The target is a DUF7344 domain-containing protein from Halorubrum, possibly a single domain of it.

Target sequence: MPNDLSTSDILTVLAERRRRLLLRLLRDARTPLPVTELAERIGEYESGGPESSDPLSIRLRLRHAHLPKLEAAAVVEFDEGKGTVRPARNFDVLVRFLEKVEAGERSRSDR

Starting nanobody, numbered sequentially rather than by an antibody scheme: DVQLQASGGGSVQAGGSLRLSCVASQNISRFFAMGWYRQVPGSQRERVALIEGSRPQYAGSVEGRFTISRDNAKNSIYLQMNNLKPEDSAVYYCRAFSRRAYWGQGTQVTVSS

Co-folded model of the target and the binder:
């Protein structure tokens, strides 16, 4: 099956710290996560630093900015009825690129 | 259940150095980030240093003096603290991030002038 993500799409999604955090949280959970839990975990991660803000503000930005962009790229699916987020068909490809960016190595056999 | 054990605190004169260690009960490759935080009585815990994968970040007040490092083989992170100042006195905590966030027990650092 062809991959629907372009390099430009991948870079756009990964440019935002909160989207990168969301991807890591979903990867580690291995289950759908409530948007409220995602917001709380992002708030905990940012706590004590200059970027900190309250979970309600984070939740609103997830729902209105980040989740739509991730859904458009088929990286996640948002279930409005349950308020939960799950990986979609391009999730694993995105996470693999994220892990390469964080490792800072292109020649390793960790593809 | 994740346990984080911080150690290496103590008393030192201003200008001195200390190295903090944090050993995890699980393989630390499972955490996407780990870091060091500090707290003086009456204040919130402040982030001192964070390592995301292999990339460190520092609070402005410690940049150039402190170095965070990660050793996956020893399930540990470290904080090398050089040129210590009295305002660095605090209880230092390590923290690890996965789906959940975990705190270690604190280790006291006291810098006398």
């Amino acid at each position: 099956m062809p991959n629907d993500l372009s390099t430009s799409d991948i870079l756009t999604v990964l440019a935002e710290r909160r989207r990168r955090l969301l991807l890591r949280l979903l990867r580690d959970a291995r289950t759908p996560l409530p948007v409220t839990e995602l917001a709380e975990r992002i708030g905990e991660y940012e706590s004590g630093g200059p970027e900190s803000s309250d979970p309600l503000s984070i939740r609103l930005r997830l729902r209105h900015a980040h989740l739509p962009k991730l859904e458009a790229a088929a990286v996640v699916e948002f279930d409005e009825g349950k308020g939960t987020v799950r990986p979609a068909r391009n999730f694993d490809v995105l996470v693999r690129f994220l892990e390469k960016v964080e490792a800072g190595e292109r020649s390793r056999s960790d593809r | 259940d994740v346990q984080l054990q911080a150690s290496g605190g103590g008393s030192v004169q201003a200008g001195g150095s200390l190295r903090l260690s944090c050993v995890a009960s699980q393989n630390i490759s499972r955490f996407f980030a780990m870091g060091w935080y500090r707290q003086v009585p009456g204040s919130q815990r402040e982030r001192v240093a964070l390592i995301e994968g292999s990339r460190p970040q520092y609070a402005g007040s410690v940049e150039g003096r402190f170095t965070i490092s990660r050793d996956n083989a020893k399930n540990s992170i470290y904080l090398q603290m050089n040129n210590l100042k009295p305002e660095d006195s605090a209880v230092y905590y390590c923290r690890a991030f996965s789906r959940r966030a975990y705190w270690g027990q604190g280790t006291q650092v006291t810098v006398s002038s």

All structures and binding changes described here are computed predictions, not laboratory measurements.

## Mutant 1: R100G

The way I see it, R100G is a predicted loss for binding. The binder's Arg100, in CDR3, only grazes target Arg41, and glycine makes no lasting contact, although binder Ser54 now meets target Arg106. So little contact is lost that the cause may lie elsewhere, perhaps in a more flexible loop. The starting design remains the current lead.

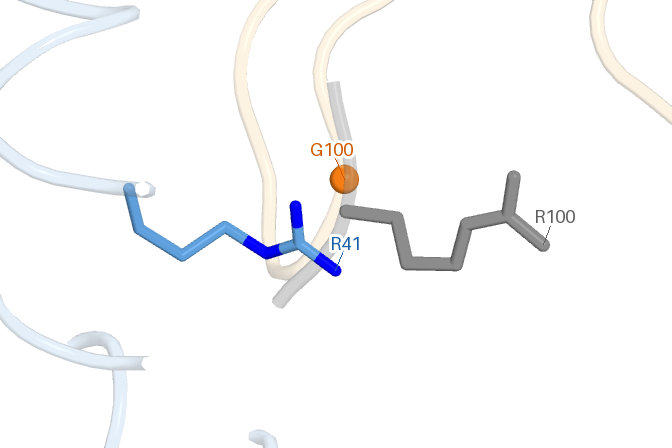
R100G near target Arg41, with the old side chain in gray, the new in orange and target residues in blue. Throughout, dashed lines are the polar contacts of just the one model drawn; only those that persist from model to model count as bonds in the text.

## Mutant 2: L50F+F97L

L50F+F97L puts predicted binding far below that of the current lead. Binder Leu50 in CDR2 and Phe97 in CDR3 both rest against target Tyr45, and the mutant cannot be placed reliably on the target. Exchanging an aliphatic and an aromatic side chain preserves hydrophobicity but probably spoils the fit around that ring. Either substitution could be responsible, and neither is kept.

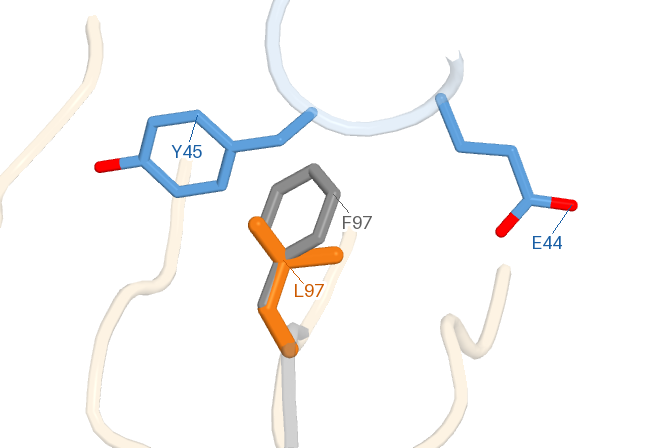
F97L, overlaid on the earlier design's pose, with target Glu44 and Tyr45.

## Mutant 3: F32W+A101S

The effect of F32W+A101S on predicted binding is neutral. In CDR1, binder Phe32 lies against target Leu21, Arg24 and Tyr45. Tryptophan keeps these contacts and adds a hydrogen bond to target Asp28, while binder Arg99 reaches target Leu25. In CDR3, Ser101 brushes target Glu44 just as alanine does. Extra contacts need not add up to a better design, and the lead is unchanged.

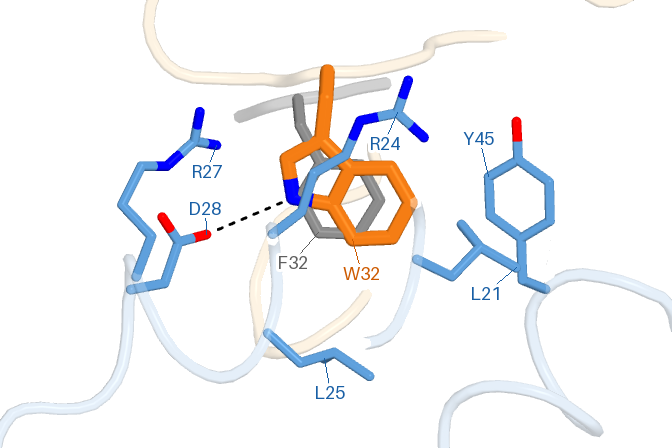
F32W among target Leu21, Arg24, Leu25, Arg27, Asp28 and Tyr45.

## Mutant 4: E52I+F97M

Following E52I+F97M, the complex is predicted to be much less stable. Binder Glu52, in CDR2, forms a salt bridge with target Arg24 and both touches and hydrogen-bonds to target Tyr45. Isoleucine can make neither polar interaction, and methionine removes the Phe97 ring from beside the same tyrosine. The mutant's position is uncertain, the two effects cannot be separated, and both substitutions are dropped.

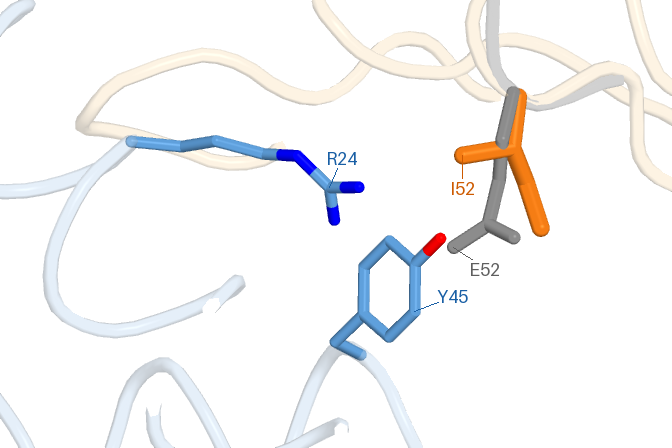
E52I, overlaid on the earlier design's pose, with target Arg24 and Tyr45.

## Mutant 5: S54E+R99K

For S54E+R99K, the computed verdict is strongly destabilizing, and no dependable binding arrangement emerges. Binder Ser54 in CDR2 sits at the edge of target Glu102, where another glutamate could be repelled. Binder Arg99 in CDR3 touches target Ala29, pairs with Glu37 and hydrogen-bonds through its backbone to Arg41. Lysine keeps the charge but lacks arginine's flat end group. Either change might explain the loss, and the lead stands.

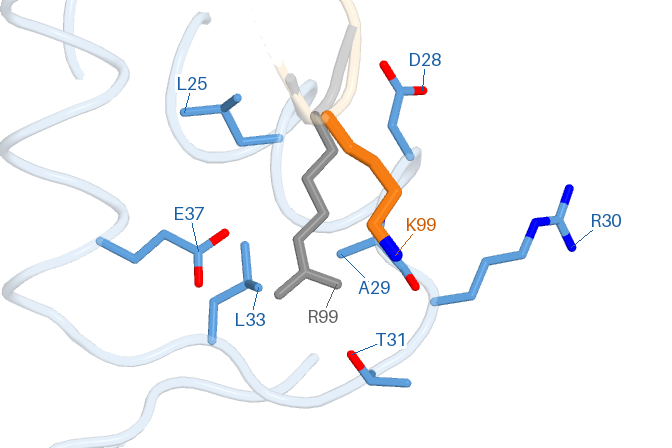
R99K, overlaid on the earlier design's pose, with target residues including Asp28, Ala29 and Glu37.

## Mutant 6: R99F+A101S

As I read the prediction, R99F+A101S is a non-event for binding. Binder Phe99 gives up the salt bridge to target Glu37, but lies against target Asp28, Ala29, Leu33 and Arg41, with backbone hydrogen bonds to Asp28 and Arg41. Binder Ser101 again only skims target Glu44. Broader packing seems to compensate for the lost charge pair. Neither substitution is adopted.

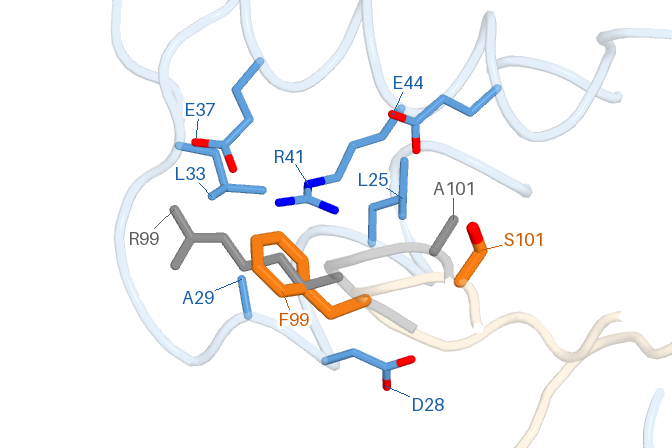
R99F+A101S with target residues including Ala29, Leu33, Glu37, Arg41 and Glu44.

## Mutant 7: R99P

R99P on the binder sends predicted binding sharply down relative to the current lead, leaving the docking uncertain. Proline cannot reach target Glu37 as arginine does, and it offers no broad ring in exchange. It also restricts the backbone and removes its amide hydrogen, which may disturb the hydrogen bond to target Arg41. Arg99 stays.

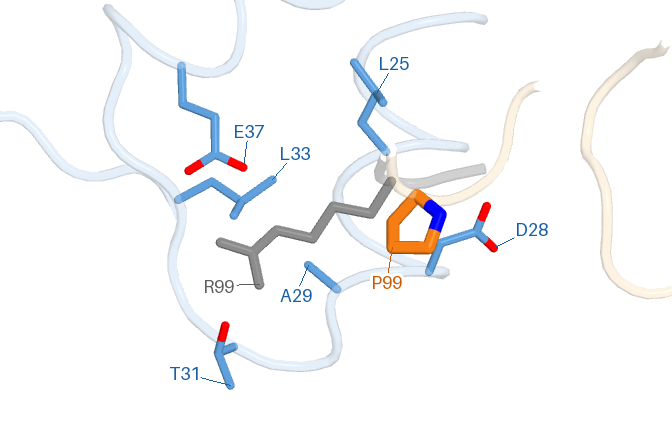
R99P, overlaid on the earlier design's pose, with target residues including Asp28, Ala29 and Glu37.

## Mutant 8: E52G

The modelled effect of E52G on binding is severely detrimental. Glycine removes the binder's salt bridge to target Arg24, along with its hydrogen bond and packing at target Tyr45, and no trustworthy complex results. This single substitution shows that Glu52 matters in its own right, probably because its acid suits this basic helical surface. It is retained.

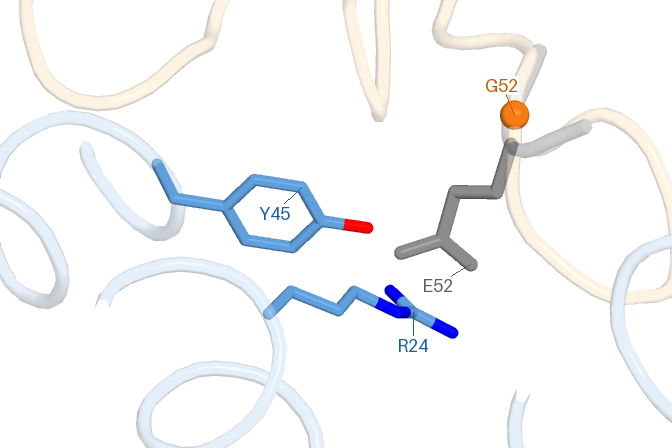
E52G beside target Arg24 and Tyr45.

## Mutant 9: R100S

Following R100S, the complex is expected to be less stable, and its geometry is in doubt. Binder Arg100 has only marginal contact with target Arg41, so the contacts do not explain the decline. Serine, like glycine, may support the CDR3 conformation less well. The starting design is still the current lead.

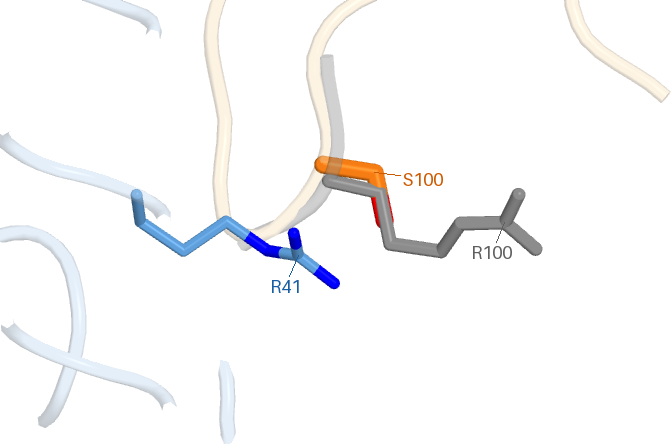
R100S near target Arg41.

## Mutant 10: R99Y

The prediction for R99Y is stabilizing for binding. Binder Tyr99 spreads across target Asp28, Ala29, Leu33 and Arg41, and its backbone hydrogen-bonds to Asp28. Where arginine makes a salt bridge with target Glu37, tyrosine makes a hydrogen bond. It plausibly combines the packing seen for phenylalanine with a polar partner for that acid. This mutant becomes the current lead.

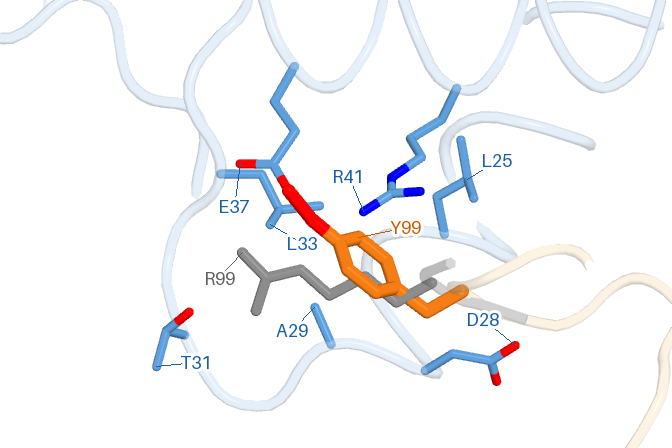
R99Y with target residues including Asp28, Ala29, Leu33, Glu37 and Arg41.

## Mutant 11: F32Y+Y99F

To my eye, F32Y+Y99F is a large predicted loss for binding, with no credible placement on the target. In the lead, binder Phe32 contacts target Leu21, Arg24, Leu25 and Tyr45, a largely nonpolar setting where a hydroxyl may fit poorly. Binder Phe99, meanwhile, cannot hydrogen-bond to target Glu37. Its earlier tolerance casts suspicion on Tyr32, but the pair does not settle the matter. Both are discarded.

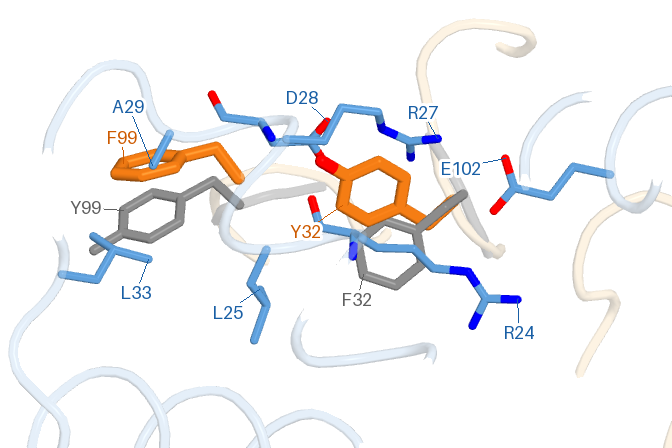
F32Y+Y99F, overlaid on the earlier design's pose, with target residues including Arg24, Leu25, Asp28 and Leu33.

## Mutant 12: F97L

With F97L on the binder, predicted binding falls far below the current lead. Phe97 lies against target Tyr45, whereas the leucine mutant has no well-defined position. Every mutant so far that lacks this ring fares very poorly, and here the substitution is isolated. A flat aromatic surface appears to be needed, so Phe97 stays.

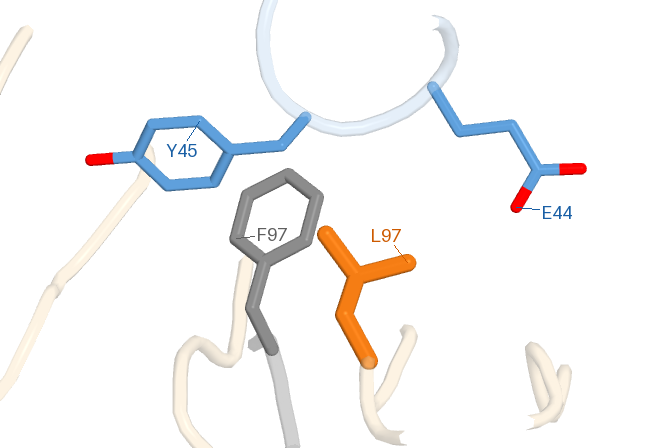
F97L beside target Glu44 and Tyr45.

## Mutant 13: F32W+R55I

The effect of F32W+R55I on predicted binding is favorable. Binder Trp32 contacts target Arg24 and Tyr45, without phenylalanine's contacts to the leucines, while binder Tyr99 picks up target Leu25. In CDR2, binder Arg55 lies near target Arg20, positive against positive, and isoleucine removes that charge without forming a persistent contact. Relief of repulsion is a plausible reason, though neither substitution is tested alone. Both enter the current lead.

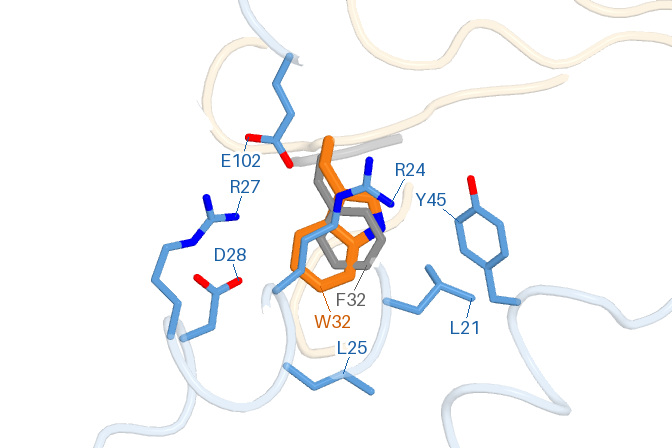
F32W with target residues including Leu21, Arg24, Leu25, Asp28 and Tyr45.

## Mutant 14: R100A

Following R100A, the complex is predicted to be about as stable as the current lead. Binder Ala100 makes the same glancing contact with target Arg41 as arginine does. Neither length nor charge therefore seems essential here. Glycine and serine may differ from alanine through backbone preferences, but they were also tested in an earlier lead. Arg100 remains.

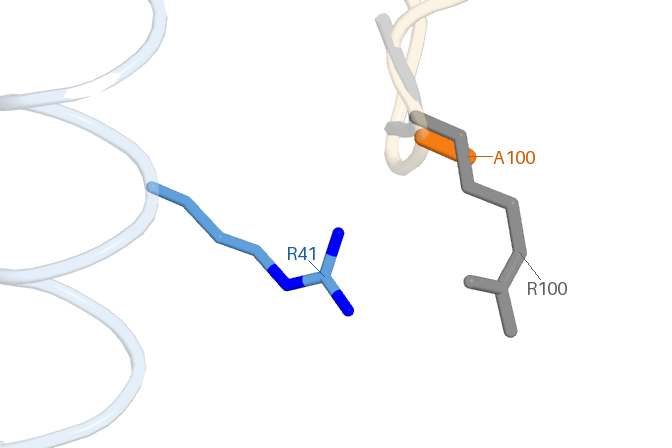
R100A near target Arg41.

## Mutant 15: Q57E+A101F

Q57E+A101F earns a computed verdict of stabilizing. In CDR2, binder Glu57 turns glutamine's hydrogen bond with target Arg17 into a salt bridge. Binder Phe101 extends alanine's contact with target Glu44 to include Tyr45. Binder Glu52 gains a salt bridge with target Arg20 but loses its hydrogen bond to Tyr45, and binder Tyr99 loses its backbone bond to target Asp28 and its contact with Leu33. Charge pairing and aromatic packing could each contribute, and both substitutions are carried forward.

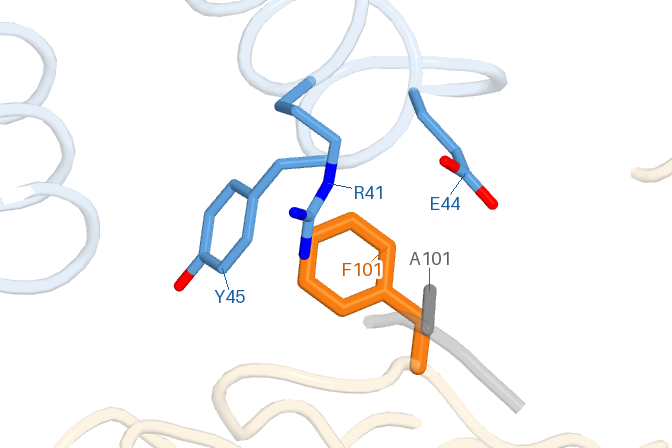
A101F with target Arg41, Glu44 and Tyr45.

## Mutant 16: S98T

The way I see it, S98T is a predicted gain for binding. At this CDR3 position, serine and threonine alike only graze target Arg41. Elsewhere, binder framework Arg70 gains hydrogen bonds to the backbone of target Glu102 and Ala103, while binder Glu52 loses a salt bridge with target Arg17. Local contacts do not explain the gain, though branched threonine might steady the loop and shift the binder slightly. S98T is kept.

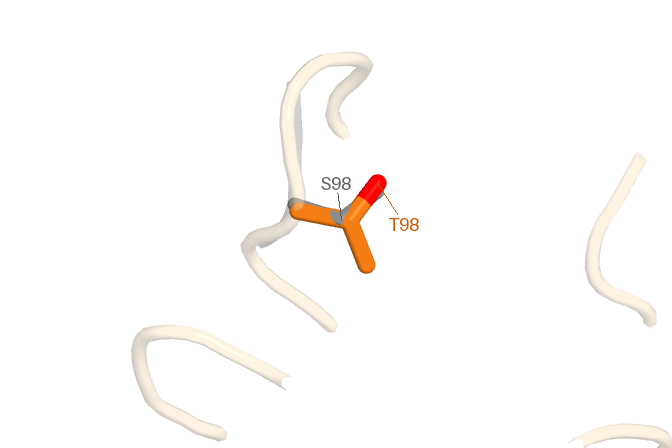
S98T, with no target residue close enough to be drawn.

## What the target wants

The best design overall carries F32W+R55I+Q57E+S98T+R99Y+A101F. It is predicted to bind far better than the starting nanobody, and its interface is modelled with confidence.

Final sequence: DVQLQASGGGSVQAGGSLRLSCVASQNISRFWAMGWYRQVPGSQRERVALIEGSIPEYAGSVEGRFTISRDNAKNSIYLQMNNLKPEDSAVYYCRAFTYRFYWGQGTQVTVSS

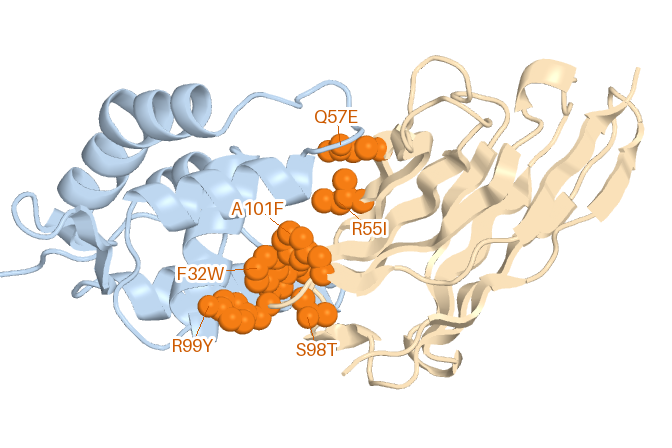
The final complex, with the target in pale blue, the binder in pale orange and side chains that differ from the start as orange spheres.

The predictions favor a close hydrophobic fit around target Tyr45, supplied by binder Leu50, Phe97 and Phe101, with the ring at 97 best supported by the evidence. They also favor aromatics at binder positions 32 and 99. In the final model, Trp32 covers target Leu21, Arg24 and Leu25 and hydrogen-bonds to Asp28. Tyr99 lies on target Leu25, Asp28 and Ala29, with a backbone bond to Arg41.

Opposite the target's basic helix, the predictions favor acids: binder Glu52 pairs with target Arg20 and Arg24, and binder Glu57 with target Arg17. Position 55 is uncharged in the best design, and threonine is preferred to serine at 98. The framework also takes part, although its contacts are untested by substitution. Binder Arg47 engages the target's backbone at Tyr45 and Gly48 and pairs with its Glu51, while binder Arg70 and Asn72 bond to the backbone around target Ala103.

The predictions argue against removing the binder's acid at 52 or ring at 97, against proline at 99, and against glycine or serine at 100. Phe50, Tyr32, Glu54 and Lys99 in the binder also call for caution, although each fares poorly only as part of a pair.